Side-chain requirements of a minibinder against a Chryseobacterium AraC family regulator

The target is an AraC family transcriptional regulator from Chryseobacterium, or possibly one domain of it: MEKFRISAQDHIIRNVVECLHCSVFGQGFKEDWNYKLINECTIEFTLKEGKQIKIADIFWFGYFTATD

The starting design is a 94-residue minibinder: SLLERLRKQLKSVADALFEPDADNEATLDAFLAKLKVIRAGYTEVIKEVDASGKLSEAEKRDKKRIARTQRNDAQVVIRPVRRRKRRLRKRKNN

Predicted starting complex, target first:
């Protein structure tokens, strides 16, 4: 089962969560990945059963979650 | 719903940009046209949500926030499509 964590400043994690809720590419990412907040600065993603890692999904999700 | 259809259409176009056969002017023109229609579709979603007699004010705010975010996603995807089209024109002119 594929799993990863992102740790960052709390405003970056909040932006990731906003993207998961609102963006085409965050909502699309949730079709294949579950997530949970470990704390204000760490989010964990777990690949859903039967899903495969798709490079395009990771690219677009990363692109739209980037902060200045 | 219209919001869900637009989301799926936008995602489909964005993913197609990773395919090798997307690197031609006619295909990029078609993608650009689709993206502009999708962007306009989100504006129509916002109008429909505003006009709803069935949604609470909180539901209206949330749906409009989502639609505005996704309209911006469409605008952002337009940029690399235009850039790739410009690169193809430069190769053709050489």
């Amino acid at each position: 089962m594929e799993k990863f964590r992102i740790s960052a400043q709390d405003h970056i994690i909040r932006n990731v969560v906003e993207c998961l809720h609102c963006s085409v590419f965050g909502q699309g990412f949730k079709e294949d990945w579950n997530y949970k907040l470990i704390n204000e600065c760490t989010i964990e993603f777990t690949l859903k059963e039967g899903k495969q890692i798709k490079i395009a999904d990771i690219f677009w999700f990363g692109y739209f979650t980037a902060t200045d | 719903s219209l919001l869900e259809r637009l989301r799926k259409q936008l995602k489909s176009v964005a993913d197609a940009l990773f395919e090798p056969d997307a690197d031609n002017e006619a295909t990029l023109d078609a993608f650009l046209a689709k993206l502009k229609v999708i962007r306009a579709g989100y504006t129509e979603v916002i109008k429909e949500v505003d006009a709803s007699g069935k949604l609470s004010e909180a539901e209206k705010r949330d749906k409009k926030r989502i639609a505005r975010t996704q309209r911006n996603d469409a605008q952002v995807v337009i940029r690399p499509v235009r850039r790739r089209k410009r690169r193809l024109r430069k190769r053709k002119n050489n």

The site is mostly helical. On the target, Val24, Phe25, Phe59, Trp60, Tyr63 and Phe64 offer a hydrophobic surface, accompanied by the polar Ser23 and Gln27 and the acidic Glu18, Glu31 and Asp57. The binder meets it with helices 1 and 3. All structures here are predicted, and each verdict on binding is computed from their interfaces rather than measured. Every mutant is made from, and compared with, the best design so far, called the baseline.

The first mutant is A14V/R65L. Binder Ala14 lies against target Phe25 and Trp60, with a backbone hydrogen bond to the latter, while binder Arg65 pairs with target Glu18 and touches Cys22. Predicted affinity decreases. The new residues keep their packing partners, but the hydrogen bond and salt bridge disappear, and binder Phe18 loses touch with target Ala56 and Phe59. Either mutation could be responsible.

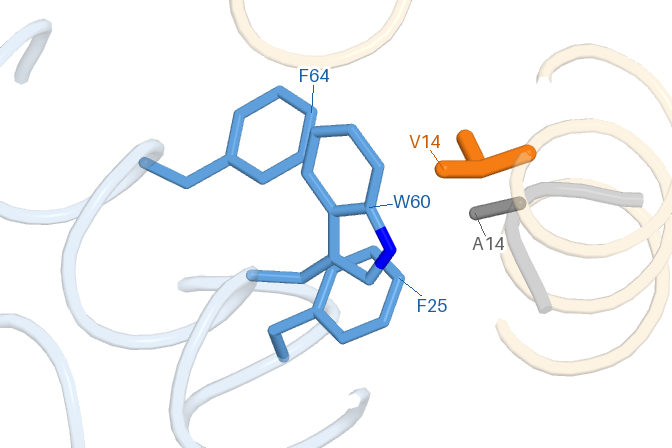
A14V beside target Phe25, Trp60 and Phe64, with the old side chain in gray, the new in orange and target residues in blue. The close-ups each come from a single predicted structure, whose polar contacts are dashed; the discussion ignores those that don't recur across predictions.

L10K/D62I changes binder Leu10, which rests on target Val24, and binder Asp62, which has no consistent partner. This mutant is a far poorer predicted binder and cannot be placed reliably on the target. A charge beside a hydrophobic patch is a plausible cause, though D62I may contribute.

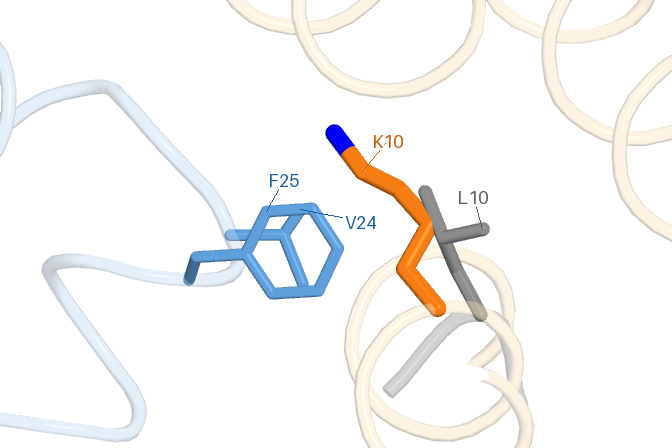
L10K with target Val24 and Phe25.

K11R replaces a binder lysine that lies along target Phe25 and forms a salt bridge with Asp57. The mutation is predicted to impair binding. Arginine reaches both Glu31 and Asp57 of the target, but leaves Phe25 and approaches the positive Lys54. These costs may outweigh the extra salt bridge.

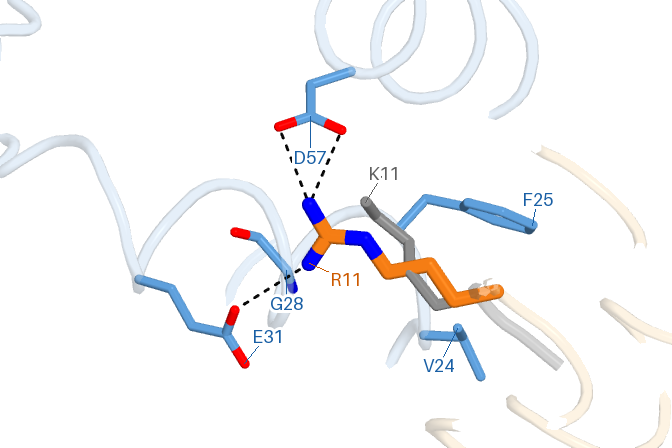
K11R among target Phe25, Gly28, Glu31 and Asp57.

In R65K/L88V, the binder arginine paired with target Glu18 becomes lysine, and binder Leu88, which has no regular contact, becomes valine. The mutant is predicted to bind better and becomes the baseline. Lys65 keeps the salt bridge and the contact with target Cys22, while Val88 remains unengaged. In helix 1, binder Asp15 and Leu17 now meet target Ala56 and Trp60, respectively. The contacts at the mutated positions do not explain the gain.

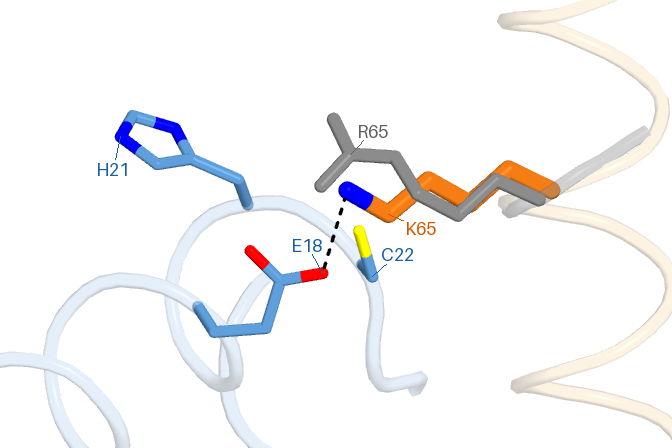
R65K near target Glu18, His21 and Cys22.

D73W alters binder Asp73, which hydrogen-bonds to target Ser23 and the Val24 backbone while touching Phe25 and Phe64. Predicted affinity decreases sharply, and no dependable binding mode emerges. Tryptophan probably cannot reproduce the carboxylate's hydrogen bonds and may be too large.

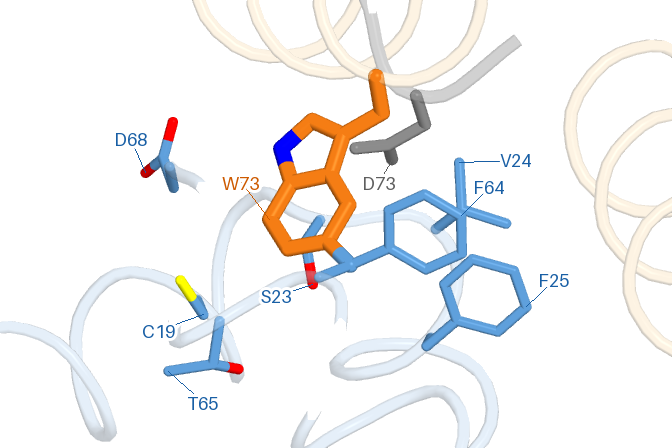
D73W with target Ser23, Val24, Phe25 and Phe64.

D15K reverses the charge of binder Asp15, which touches target Ala56 and sits near the likewise negative Asp57. The result is expected to be a much weaker binder. Lysine only grazes target Ala56 and Trp60 and forms no salt bridge with Asp57. Removing an apparent repulsion thus creates no new pairing, although the contacts hardly explain so large a loss.

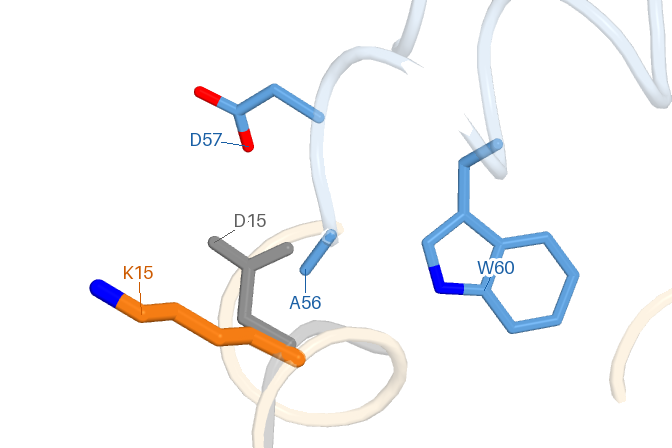
D15K beside target Ala56, Asp57 and Trp60.

Binder Phe18, mutated in F18K, lies against target Ala56, Phe59 and Trp60. This mutant is predicted to bind far worse. Lysine retains only Trp60, and binder Ala14 and Asp15 lose their contacts with target Trp60 and Ala56, respectively. The ring seems to seat this whole stretch of helix 1.

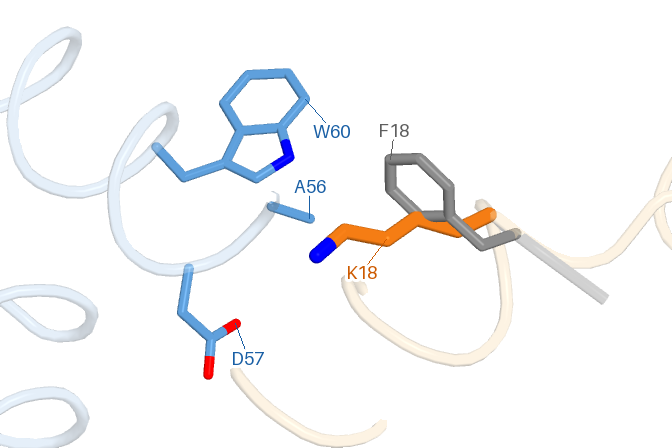
F18K with target Ala56, Asp57 and Trp60, the old binder overlaid on the new pose.

R7H/D73L combines a change to binder Arg7, which touches target Val24 and Gln27 and pairs with Glu31, with another to the binder aspartate bonded to target Ser23 and Val24. Together they are predicted to impair binding severely, leaving the binder's position uncertain. Lost polar contacts on both helices are a likely reason, but their shares cannot be separated.

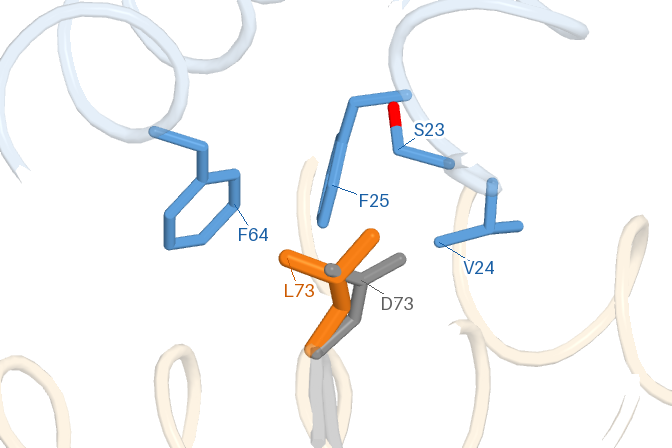
D73L against target Ser23, Val24, Phe25 and Phe64.

L10V/A14G shrinks two binder residues, the leucine on target Val24 and the alanine on target Phe25 and Trp60. Predicted affinity increases, and both mutations join the baseline. Val10 touches target Phe25 as well as Val24, while Gly14 gives up its packing but keeps the backbone hydrogen bond to Trp60. A few contacts elsewhere lapse, including that of binder Asp15 with target Ala56. Smaller residues may let helix 1 settle more closely, though neither mutation can be credited alone.

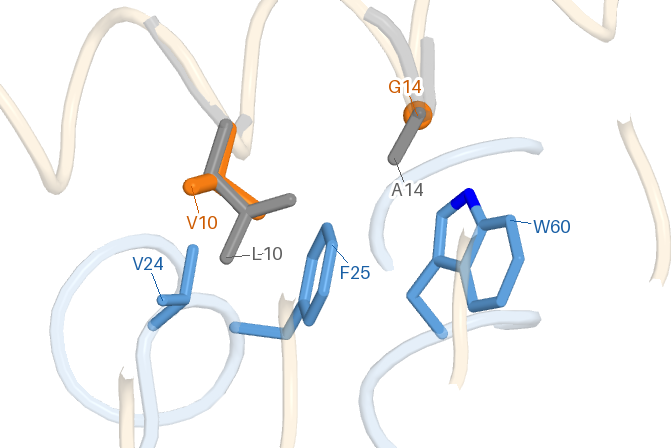
L10V/A14G with target Val24, Phe25 and Trp60.

F18M/Q70H replaces the binder ring that now spans target Ile55, Ala56, Phe59 and Trp60, along with binder Gln70, which hydrogen-bonds to target Gln27 and the Cys22 backbone. The mutant is a poorer predicted binder. Histidine preserves both bonds, whereas methionine reaches only Ala56 and Phe59. Reduced aromatic packing is a reasonable explanation, but helix 3 also loses contacts with target His21 and Cys22, so Q70H may share the blame.

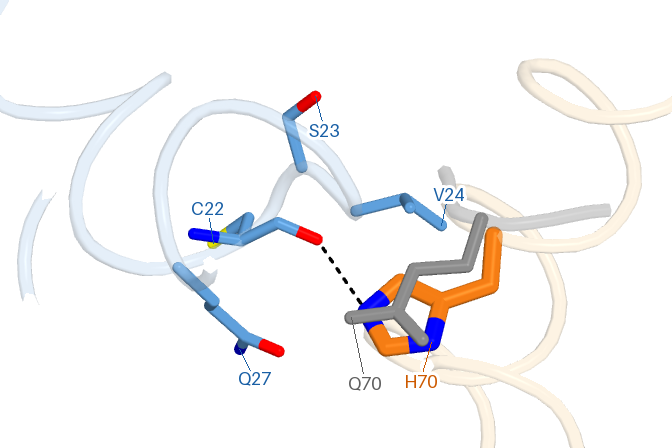
Q70H beside target Cys22, Ser23, Val24 and Gln27.

E4D/R7H changes two binder residues near target Glu31, the like-charged Glu4 and the salt-bridged Arg7. Predicted affinity decreases greatly. Asp4 has no lasting contact, and His7 touches target Val24 and bonds to its backbone but misses Gln27 and Glu31. Any relief from repulsion appears too small to offset the lost salt bridge.

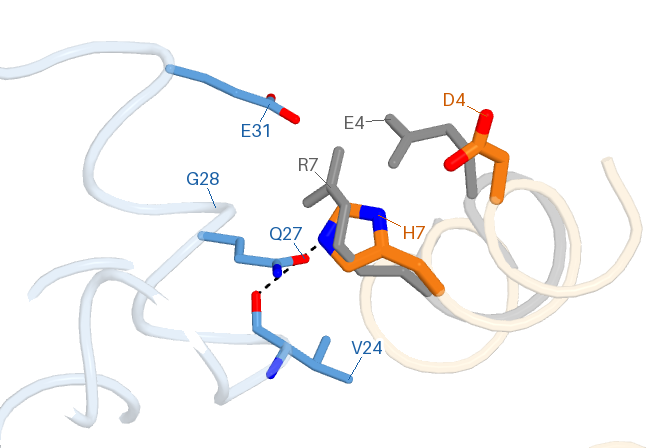
E4D/R7H with target Val24, Gln27, Gly28 and Glu31.

K11L puts leucine in place of binder Lys11, which in this baseline touches target Phe25 and Gly28 and pairs with Asp57. The mutant is expected to be a far weaker binder, and it has no well-defined placement. Hydrophobic character alone seems insufficient without the charged tip.

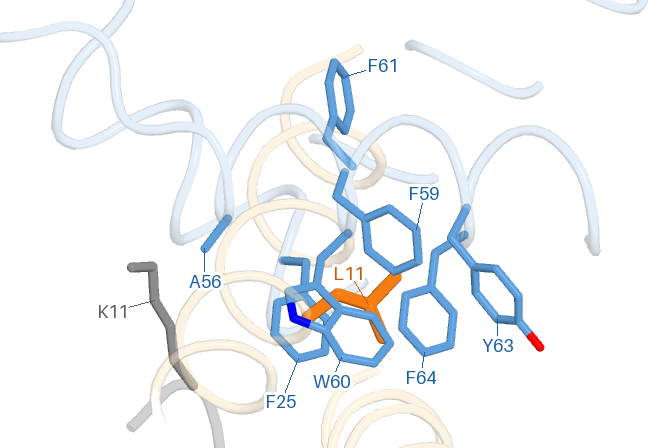
K11L overlaid on the earlier pose, with target Phe25, Ala56, Phe59 and Trp60.

D15F/D73M exchanges two binder aspartates for hydrophobic residues, one near target Asp57 and the other bonded to target Ser23 and Val24. It is predicted to bind much worse, with no trustworthy arrangement of the complex. This fits a need for the hydrogen bonds of Asp73, although D15F could also be harmful.

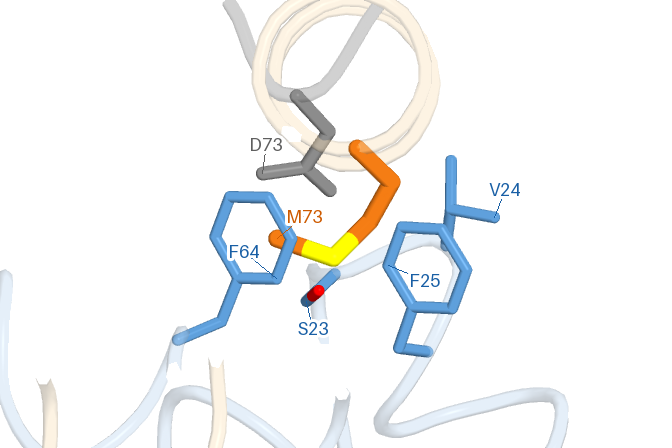
D73M overlaid on the earlier pose, with target Ser23, Val24, Phe25 and Phe64.

P80F changes a proline in binder helix 3 that only brushes target Trp60. The mutation is predicted to improve binding and is carried forward. Phe80 rests against target Phe59, Trp60 and Tyr63, so the gain probably comes from covering more aromatic surface. Removing a proline may also steady the helix.

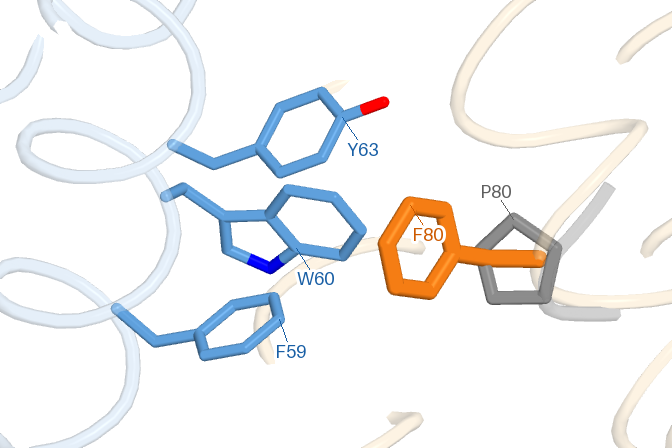
P80F with target Phe59, Trp60 and Tyr63.

R7V shortens the binder arginine that runs past target Val24 and Gln27 to Glu31. Predicted affinity decreases steeply, and the binder finds no convincing position. As a single mutation, it shows the importance of Arg7 in these models, presumably through both reach and charge.

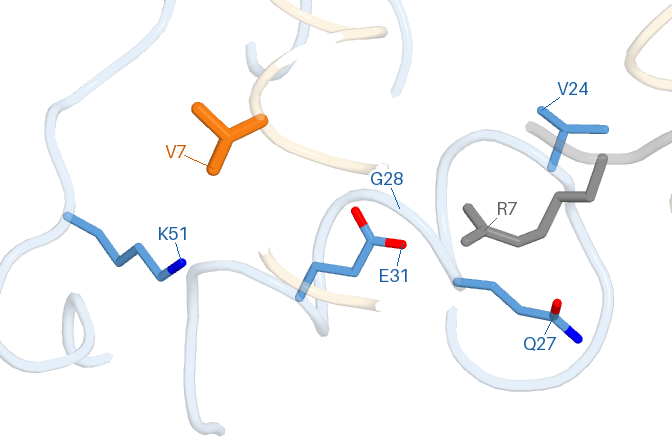
R7V overlaid on the earlier pose, with target Val24, Gln27 and Glu31.

K11L/D15I replaces both charged binder residues near target Asp57, the lysine paired with it and the aspartate beside it. This mutant is a much poorer predicted binder. It adopts a different pose, with Leu11 on target Phe4, Trp33 and Ile53, and binder Ile15 on target Phe4 and Ile6. Trading the charges for a hydrophobic patch may favor another surface.

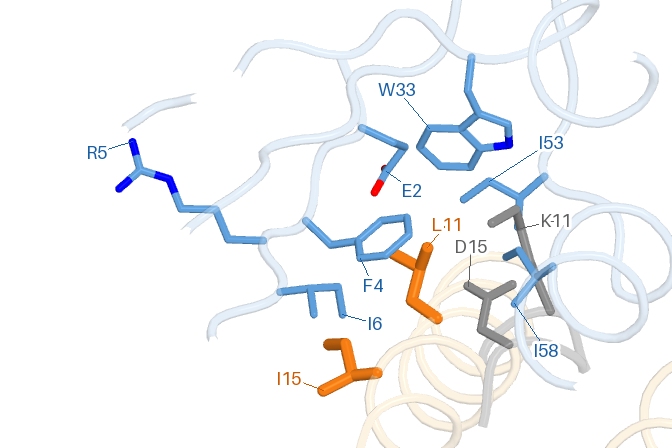
K11L/D15I with target Phe4, Ile6, Trp33 and Ile53, the old binder overlaid on the new pose.

The best design carries L10V/A14G/R65K/P80F/L88V and is predicted to bind far better than the starting design: SLLERLRKQVKSVGDALFEPDADNEATLDAFLAKLKVIRAGYTEVIKEVDASGKLSEAEKRDKKKIARTQRNDAQVVIRFVRRRKRRVRKRKNN

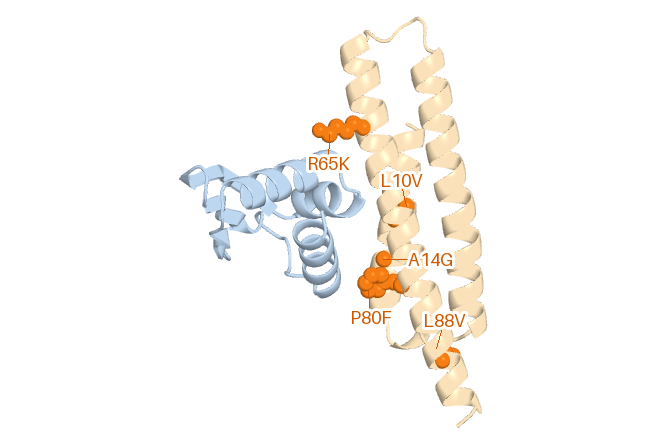
The final complex, with the target in pale blue, the binder in pale orange and side chains that differ from the start as orange spheres.

Against this target, the predictions favor hydrophobic packing framed by specific polar contacts. Phenylalanines at binder positions 18 and 80 cover the surface around target Phe59 and Trp60, and the small pair Val10 and Gly14 suits the binder face opposite target Phe25 and Trp60. Binder Arg7, Lys11 and Lys65 supply positive charges for target Glu31, Asp57 and Glu18, respectively. Binder Asp73 and Gln70 hydrogen-bond to the target stretch from Cys22 to Val24, while binder Val76 and Val77 add hydrophobic contact.

The predictions disfavor shorter side chains at binder position 7, leucine or even arginine at 11, lysine at 18, and bulky or hydrophobic residues at 73. They also favor keeping binder Asp15 despite its acidic neighbor on the target, since every mutant that replaces it is predicted to bind far worse.